Biochemist: The target is a YqjF family protein from Telluribacter.

Target sequence: MGEDKNSVVISARWDYLLFLNYEVDPVLLLPYLPRDTQIETWQGKTLVSVVGFQFNNIKVLGIKWPLHVNFEEINLRFYVRYFDGKQWKRGVVFISQIVPRPTLTLVANTLLHENYTYMPVRHAIIEDTDSLGVNYEWESDAGWNRMAVQADLTAQEITPGSEEEFFMINYRGYNKYTERTTVEYEVEHPYWKVYPIRQWEFNCKIADVYGNEFEPYLLKSPHSVMLARGSDIIMRRPSPIN

Starting minibinder: NLLELRRKFIDYGLEIDEKGVDKVVDEIVAKYGLKDDLKETLKVILLLAKEVNKWEDEWGDDELRERRR

The predicted pose of the binder on its target:
Amino acid sequence: MGEDKNSVVISARWDYLLFLNYEVDPVLLLPYLPRDTQIETWQGKTLVSVVGFQFNNIKVLGIKWPLHVNFEEINLRFYVRYFDGKQWKRGVVFISQIVPRPTLTLVANTLLHENYTYMPVRHAIIEDTDSLGVNYEWESDAGWNRMAVQADLTAQEITPGSEEEFFMINYRGYNKYTERTTVEYEVEHPYWKVYPIRQWEFNCKIADVYGNEFEPYLLKSPHSVMLARGSDIIMRRPSPIN
Amino acid sequence: NLLELRRKFIDYGLEIDEKGVDKVVDEIVAKYGLKDDLKETLKVILLLAKEVNKWEDEWGDDELRERRR
Repeated sequence: MGEDKNSVVISARWDYLLFLNYEVDPVLLLPYLPRDTQIETWQGKTLVSVVGFQFNNIKVLGIKWPLHVNFEEINLRFYVRYFDGKQWKRGVVFISQIVPRPTLTLVANTLLHENYTYMPVRHAIIEDTDSLGVNYEWESDAGWNRMAVQADLTAQEITPGSEEEFFMINYRGYNKYTERTTVEYEVEHPYWKVYPIRQWEFNCKIADVYGNEFEPYLLKSPHSVMLARGSDIIMRRPSPIN
Repeated sequence: NLLELRRKFIDYGLEIDEKGVDKVVDEIVAKYGLKDDLKETLKVILLLAKEVNKWEDEWGDDELRERRR
């Protein structure tokens, strides 16, 4: 339809998405829950993810933004559903989005009512003889924070109905645009493959980065860890749901 | 403040409808004595601001309409 061509805001590639997933009390998430959405659970569990990835080959409205074509993002997110009168839709809500580009944070927060934070971020992808290492680090006021994984080199298909699918099939973002207005935007991407995990590391000054309320949950071992290969993606313009 | 900055972005969007983005960018660079290498960054920001203004018009948010004159 004509909507497809005129509604694209961002095209890019997401690479090496590392998910550290934690079970939390749903009450923790209520301050962030956009109006008319509901927290989604996996097998009765309320989950948040710390996600690190590379955002590559970015075009905004078809234009390569100088110094903003490739960078890292570290986000904290949870999962929601929305009933549009006919069907349930699944998506994500971001609690925190950390990027190493201060101009982007200003633009996104001012124009799109987002909640980005600037911090230095770096990454490393290391292939050994039989394994793949993926590392993301970001610097908050209290020092450097790190998430990392060692995985098999060969990516595998996600099994339908699996927990990995639960984290991948969220093709929408929901954002609290104002206290009364929730916007929905689509993110189109194909199914991802995932790398089997051998070991993981999370060293984060949680209170410094996310606040004291997250500390008792994120200090524990994650409920699960996932490393997704990623893909090309398209983000479409937002529209209000209410 | 953020509301004033947002209003300025919206005003430039209206100028882009009239003159085109390249002319508006050139005028801003000249007015504020900016380096030429900022032109493409300004173009991205202004075009995004113009799109946001268009979306908010379509959404019919009365609060946002009043801020546009």

Structural biologist: All the structures and changes in binding here come from computation, not measurement.

Biochemist: The first candidate is L2F+T41V+A49G+E56S. On the target, Leu2 grazes Thr110, Thr41 rests against Trp65, Ala49 meets Leu111, and Glu56 hydrogen-bonds to Tyr177. How does it fare?

Structural biologist: It ranks worse, so the starting design remains our template. Phe2 reaches the target's His113 and Val41 meets its Pro66, but Gly49 nearly loses Leu111 and Ser56 loses Tyr177. Those losses may outweigh the gains, and glycine tends to weaken helices.

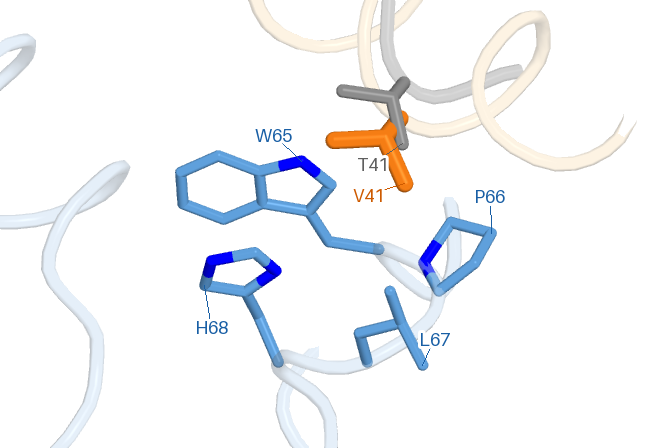
T41V near target Trp65 and Pro66, with the old side chain gray, the new one orange and target residues blue. Each close-up shows one of several predicted models, with close polar atoms joined by dashes; the discussion ignores those that don't recur across predictions.

Biochemist: What about F9L+W59R? Phe9, in helix 1, touches target Leu111. Trp59, in helix 3, lies across target Tyr177, Val183 and Pro238 through Pro240.

Structural biologist: Predicted binding is reduced. Leu9 keeps its partner, while Arg59 trades that whole patch for a hydrogen bond to the backbone of target Asn242. A flexible, charged chain probably replaces a broad ring poorly on this largely nonpolar surface.

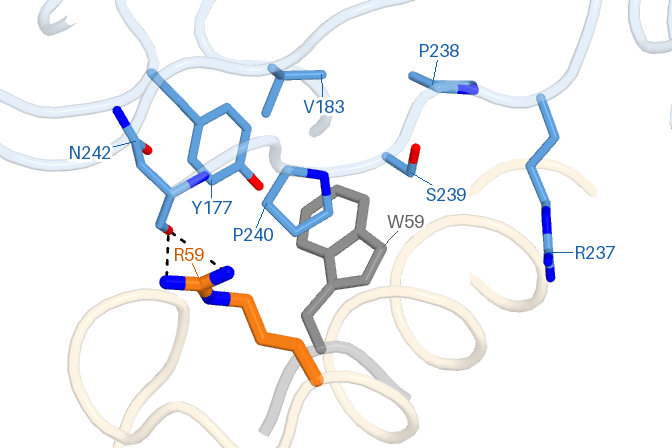
W59R with target Tyr177, Val183, Pro240 and Asn242.

Biochemist: Next is N1D+T41Q. Asn1 has no lasting target contact, and Thr41 sits against target Trp65.

Structural biologist: The pair is predicted to be harmless, without advancing on the template. Gln41 hydrogen-bonds to target Trp65 and touches Pro66, but binder Lys43 and Leu48 lose contacts with neighboring loop residues, perhaps cancelling the gain.

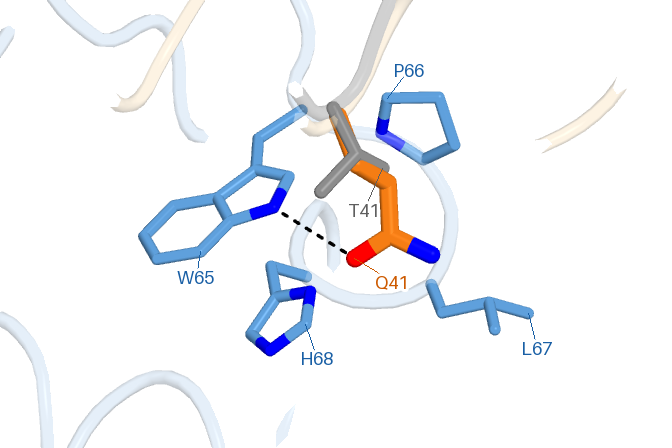
T41Q beside target Trp65 and Pro66.

Biochemist: And F9V+I45L+E56L+W59D? Ile45 contacts target Trp65 and Val107, while the others meet Leu111, Tyr177 and the proline-rich patch, respectively.

Structural biologist: It is far inferior by the score. No reliable binding arrangement emerges, so the new contacts are unknown. Removing both a large ring and a hydrogen-bonding side chain could plausibly undo the interface, but no single mutation can be blamed.

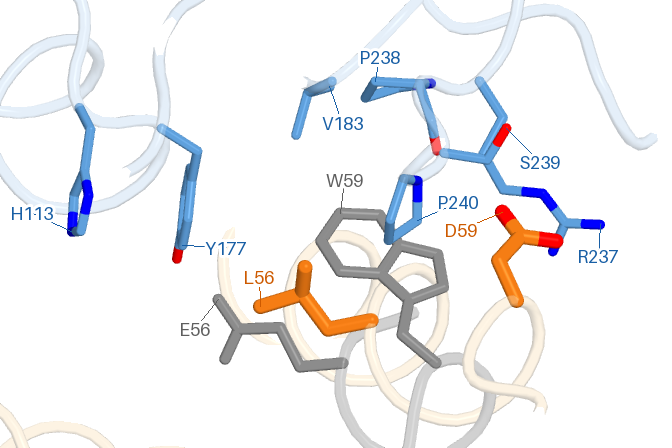
W59D and E56L with target Tyr177, Val183 and Pro238.

Biochemist: Consider L5I+L48Y+E56D+L64V. Leu48 nestles against target Leu61 and Leu111, and Glu56 bonds to Tyr177. Leu5 and Leu64 only brush the target's Leu106 and Tyr177, respectively.

Structural biologist: This set is predicted to destabilize the complex. Asp56 keeps the hydrogen bond, Ile5 gains contact and Val64 loses it. Tyr48 leaves both leucines for target Val9, Val60, Val107 and Leu112. Its bulk may shift helix 3, since binder Lys43 and Ala49 also lose their partners.

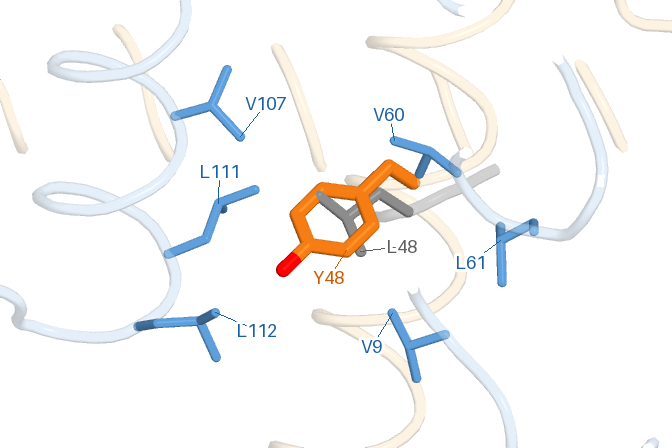
L48Y among target Val9, Val60, Leu61, Val107, Leu111 and Leu112.

Biochemist: How does L5W+W59V do? Leu5 skims target Leu106, and Trp59 covers the patch around Tyr177 and the prolines.

Structural biologist: It ranks far worse. Trp5 merely grazes target Thr110, and Val59 retains only Pro240. Binder Trp55 also loses target Val9 and Leu112. Valine is nonpolar but probably too small to span the patch.

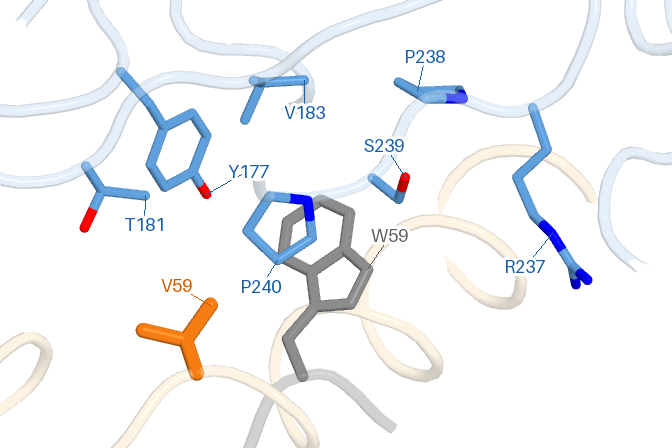
W59V with target Tyr177, Val183 and Pro238 through Pro240.

Biochemist: Then F9L+K50R. Phe9 contacts target Leu111, while Lys50 has no stable partner on the target.

Structural biologist: Predicted binding is improved, and this becomes the template. Leu9 still meets Leu111, and Arg50 stays clear of the target. Binder Arg6 now lies against target Thr110 and Leu111, and binder Glu63 forms a salt bridge with target Arg180. The smaller leucine may let helix 1 settle closer, though the two mutations aren't separated. It also suggests that W59R was the liability in the earlier pairing with F9L.

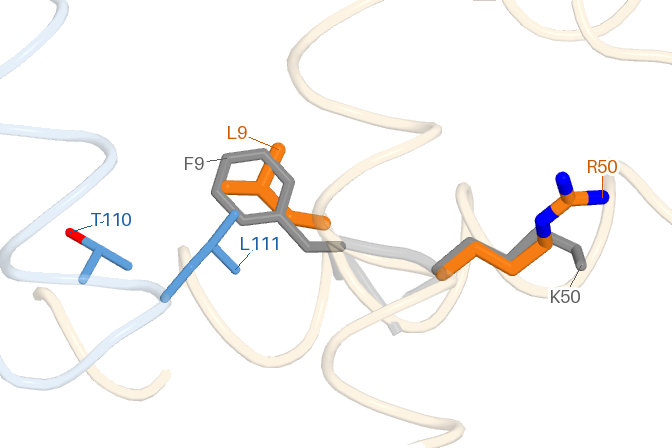
F9L and K50R, shown with target Thr110 and Leu111.

Biochemist: What happens with W59Q+R67E? Trp59 still covers its patch, and Arg67, in helix 4, just reaches target Thr178.

Structural biologist: The combination is predicted to be harmful. Gln59 holds only target Pro240, and Glu67 makes glancing contacts with His113 and Thr178. Lost nonpolar coverage at position 59 is again the likely cause.

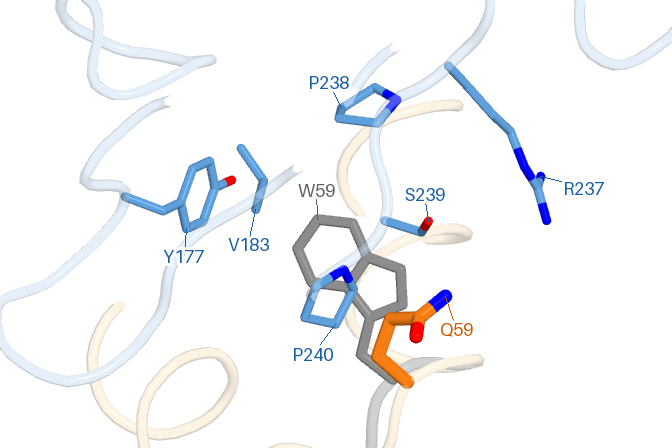
W59Q with target Tyr177, Val183 and Pro240.

Biochemist: And L2M+W59F? Leu2 lightly touches target Leu106 and Thr110, and Trp59 has the same partners as before.

Structural biologist: Predicted binding is essentially unchanged, so the template stays. Met2 rests on target Thr110, and Phe59 keeps Tyr177, Val183 and both prolines. A flat, nonpolar ring seems to do most of tryptophan's job. Binder Asp61 gains hydrogen bonds to target Thr178 and Thr181, while the Arg180 salt bridge disappears.

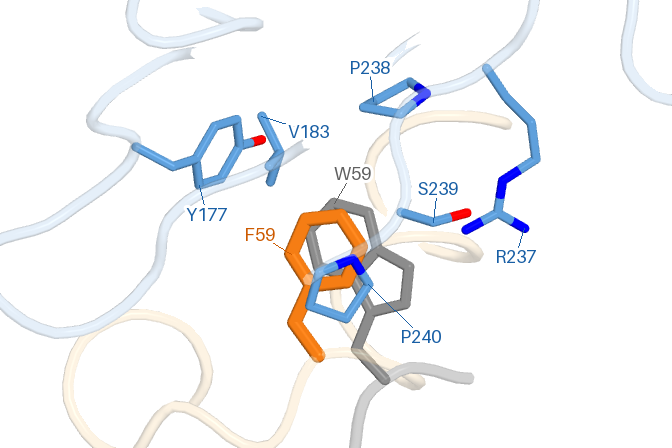
W59F against target Tyr177, Val183, Pro238 and Pro240.

Biochemist: Now E40Y+A49L, both in helix 3. Glu40 lies against target Pro66, and Ala49 against Leu111.

Structural biologist: It is inferior by the score. Both larger side chains keep the same partners, but binder Leu5 loses target Leu106 and Thr110, and binder Arg6 loses its hydrogen bond to the Thr110 backbone. Extra bulk at position 49 may push helix 1 away.

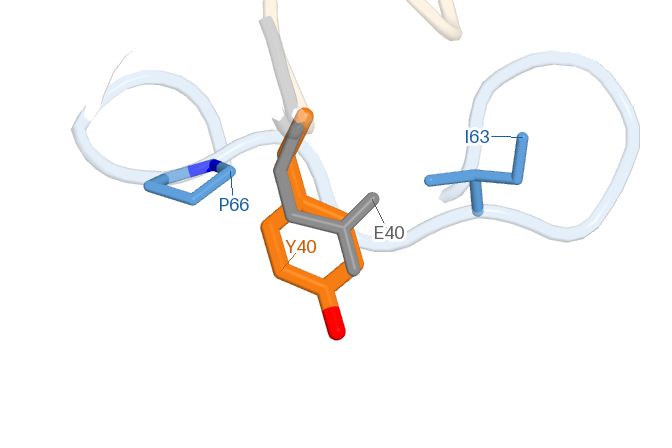
E40Y near target Ile63 and Pro66.

Biochemist: What of L5Q+L48W? In this template, Leu5 sits against target Leu106 and Thr110, and Leu48 against Leu61 and Leu111.

Structural biologist: That ranks worse. Gln5 only skims its partners. Trp48 spreads over target Val9, Ile10, Val60, Trp65, Val107 and Leu112 but, like tyrosine, abandons both leucines. Fit may matter more than size here, although the polar Gln5 could also be responsible.

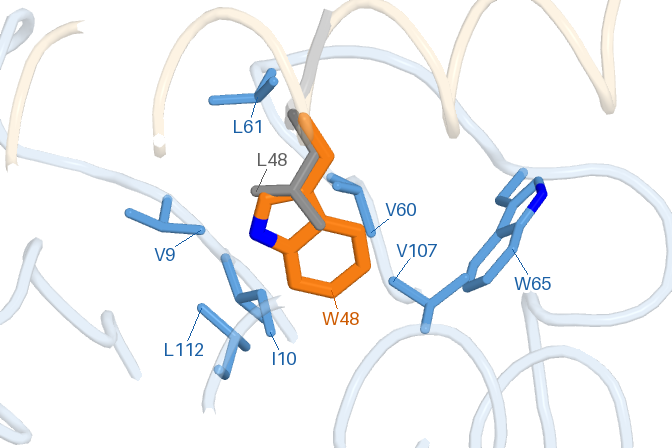
L48W among target Val9, Ile10, Val60, Trp65, Val107 and Leu112.

Biochemist: Take L2R+N53S+L64I+R67L. Leu2 brushes target Leu106 and Thr110, Asn53 has no regular target partner, Leu64 meets Tyr177, and Arg67 grazes Thr178.

Structural biologist: These are predicted to stabilize the complex, giving a new template. Arg2 lies along target Asn109 and Thr110, Ile64 keeps Tyr177, and Ser53 and Leu67 make no lasting contact. Binder Asp61 gains a hydrogen bond to target Thr181. Arginine's long chain and polar tip may suit that polar edge, but the credit belongs to the set.

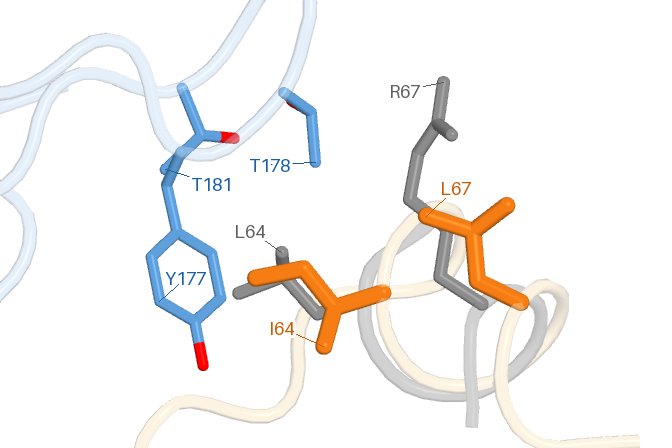
L64I and R67L near target Tyr177, Thr178 and Thr181.

Biochemist: How about V44I+E63D? Val44 fits against target Val60, Ile63 and Trp65, and Glu63 pairs with Arg180.

Structural biologist: It ranks about level with the template and isn't carried forward. Ile44 keeps the same nonpolar neighbors and Asp63 keeps the salt bridge, so both sites appear to tolerate a small change in length when the chemistry is preserved.

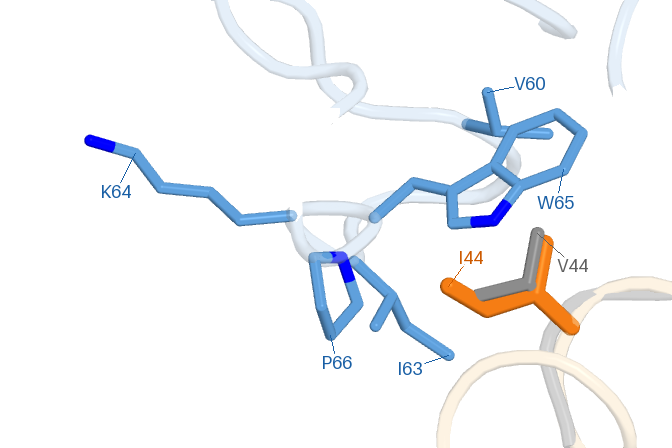
V44I beside target Val60, Ile63 and Trp65.

Biochemist: Next, R6E+I45A+E56M+W59Y. Arg6 hydrogen-bonds to target Tyr177 and the backbone of Thr110 and Leu111. Ile45 meets Val107, Glu56 bonds to Tyr177, and Trp59 covers its usual patch.

Structural biologist: Predicted binding is greatly reduced. Glu6 bonds to target His113 instead, probably because a carboxylate cannot donate hydrogen bonds to backbone carbonyls. Ala45 and Met56 hardly reach the target. Tyr59 hydrogen-bonds to target Arg237 but leaves Tyr177, Val183 and Pro238. With so much lost together, tyrosine's own effect is unclear.

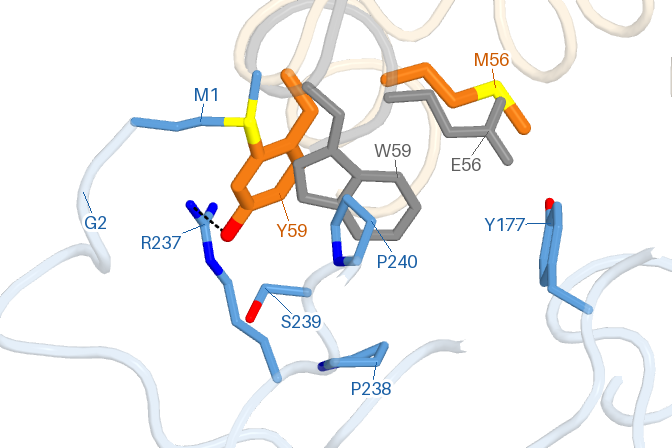
W59Y and E56M with target Tyr177, Arg237, Ser239 and Pro240.

Biochemist: And I45L+W55L? Ile45 touches target Val107, while Trp55 spans Val9, Arg237 and Pro238.

Structural biologist: It is far inferior by the score. Leu45 keeps Val107 and adds target Trp65, but Leu55 cannot reach Val9. Binder Leu48 and Glu51 also lose target Leu111 and Leu61, respectively. The missing indole ring is the likelier cause, though I45L may contribute.

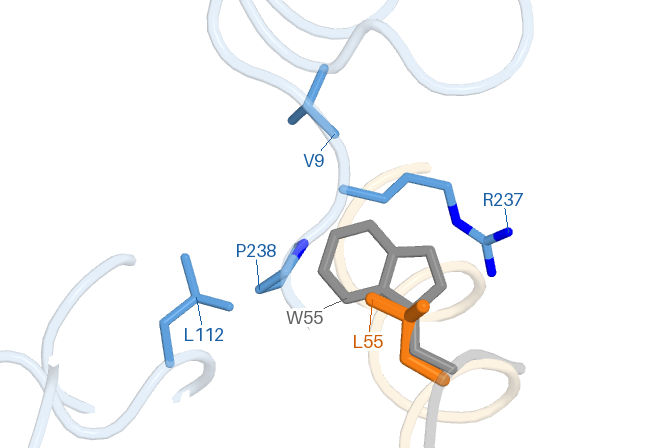
W55L with target Val9, Leu112, Arg237 and Pro238.

Biochemist: Which design comes out best overall?

Structural biologist: The template carrying L2R+F9L+K50R+N53S+L64I+R67L. It ranks far better than the start, and its interface is predicted with confidence.

Final sequence: NRLELRRKLIDYGLEIDEKGVDKVVDEIVAKYGLKDDLKETLKVILLLAREVSKWEDEWGDDEIRELRR

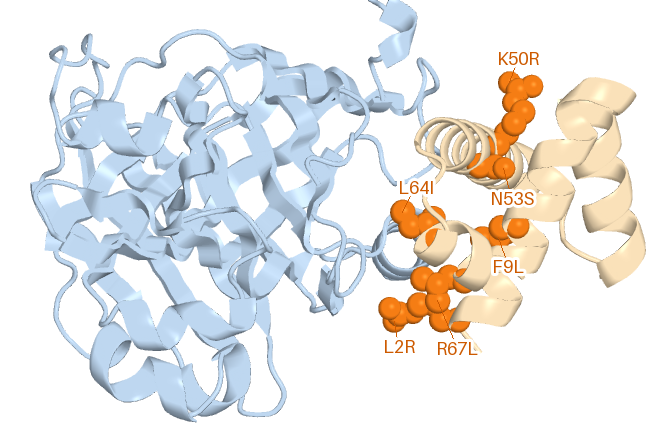
The final complex, with the target pale blue, the binder pale orange and side chains that differ from the start as orange spheres.

Biochemist: So what does this target want from a binder?

Structural biologist: The predictions favor a largely nonpolar face on helix 3. Binder Trp55 reaches from target Val9 to Pro238, and position 59 needs a broad ring, tryptophan or phenylalanine, over Tyr177, Val183 and the prolines. Valine or isoleucine at 44, Ile45, Leu48 and the small Ala49 suit the target's surface around Leu61, Trp65, Val107 and Leu111.

In helix 1, they favor leucines at 5 and 9, with arginines at 2 and 6 along the target's Asn109 to Leu111 stretch. Acidic side chains at 56, 61 and 63 pair with target Tyr177, Thr181 and Arg180, respectively.

Since the mutations came in groups, the cautions are inferences: avoid small or polar replacements at 59, a smaller side chain at 55, bulky rings at 48, glycine or extra bulk at 49, and charge reversal at 6.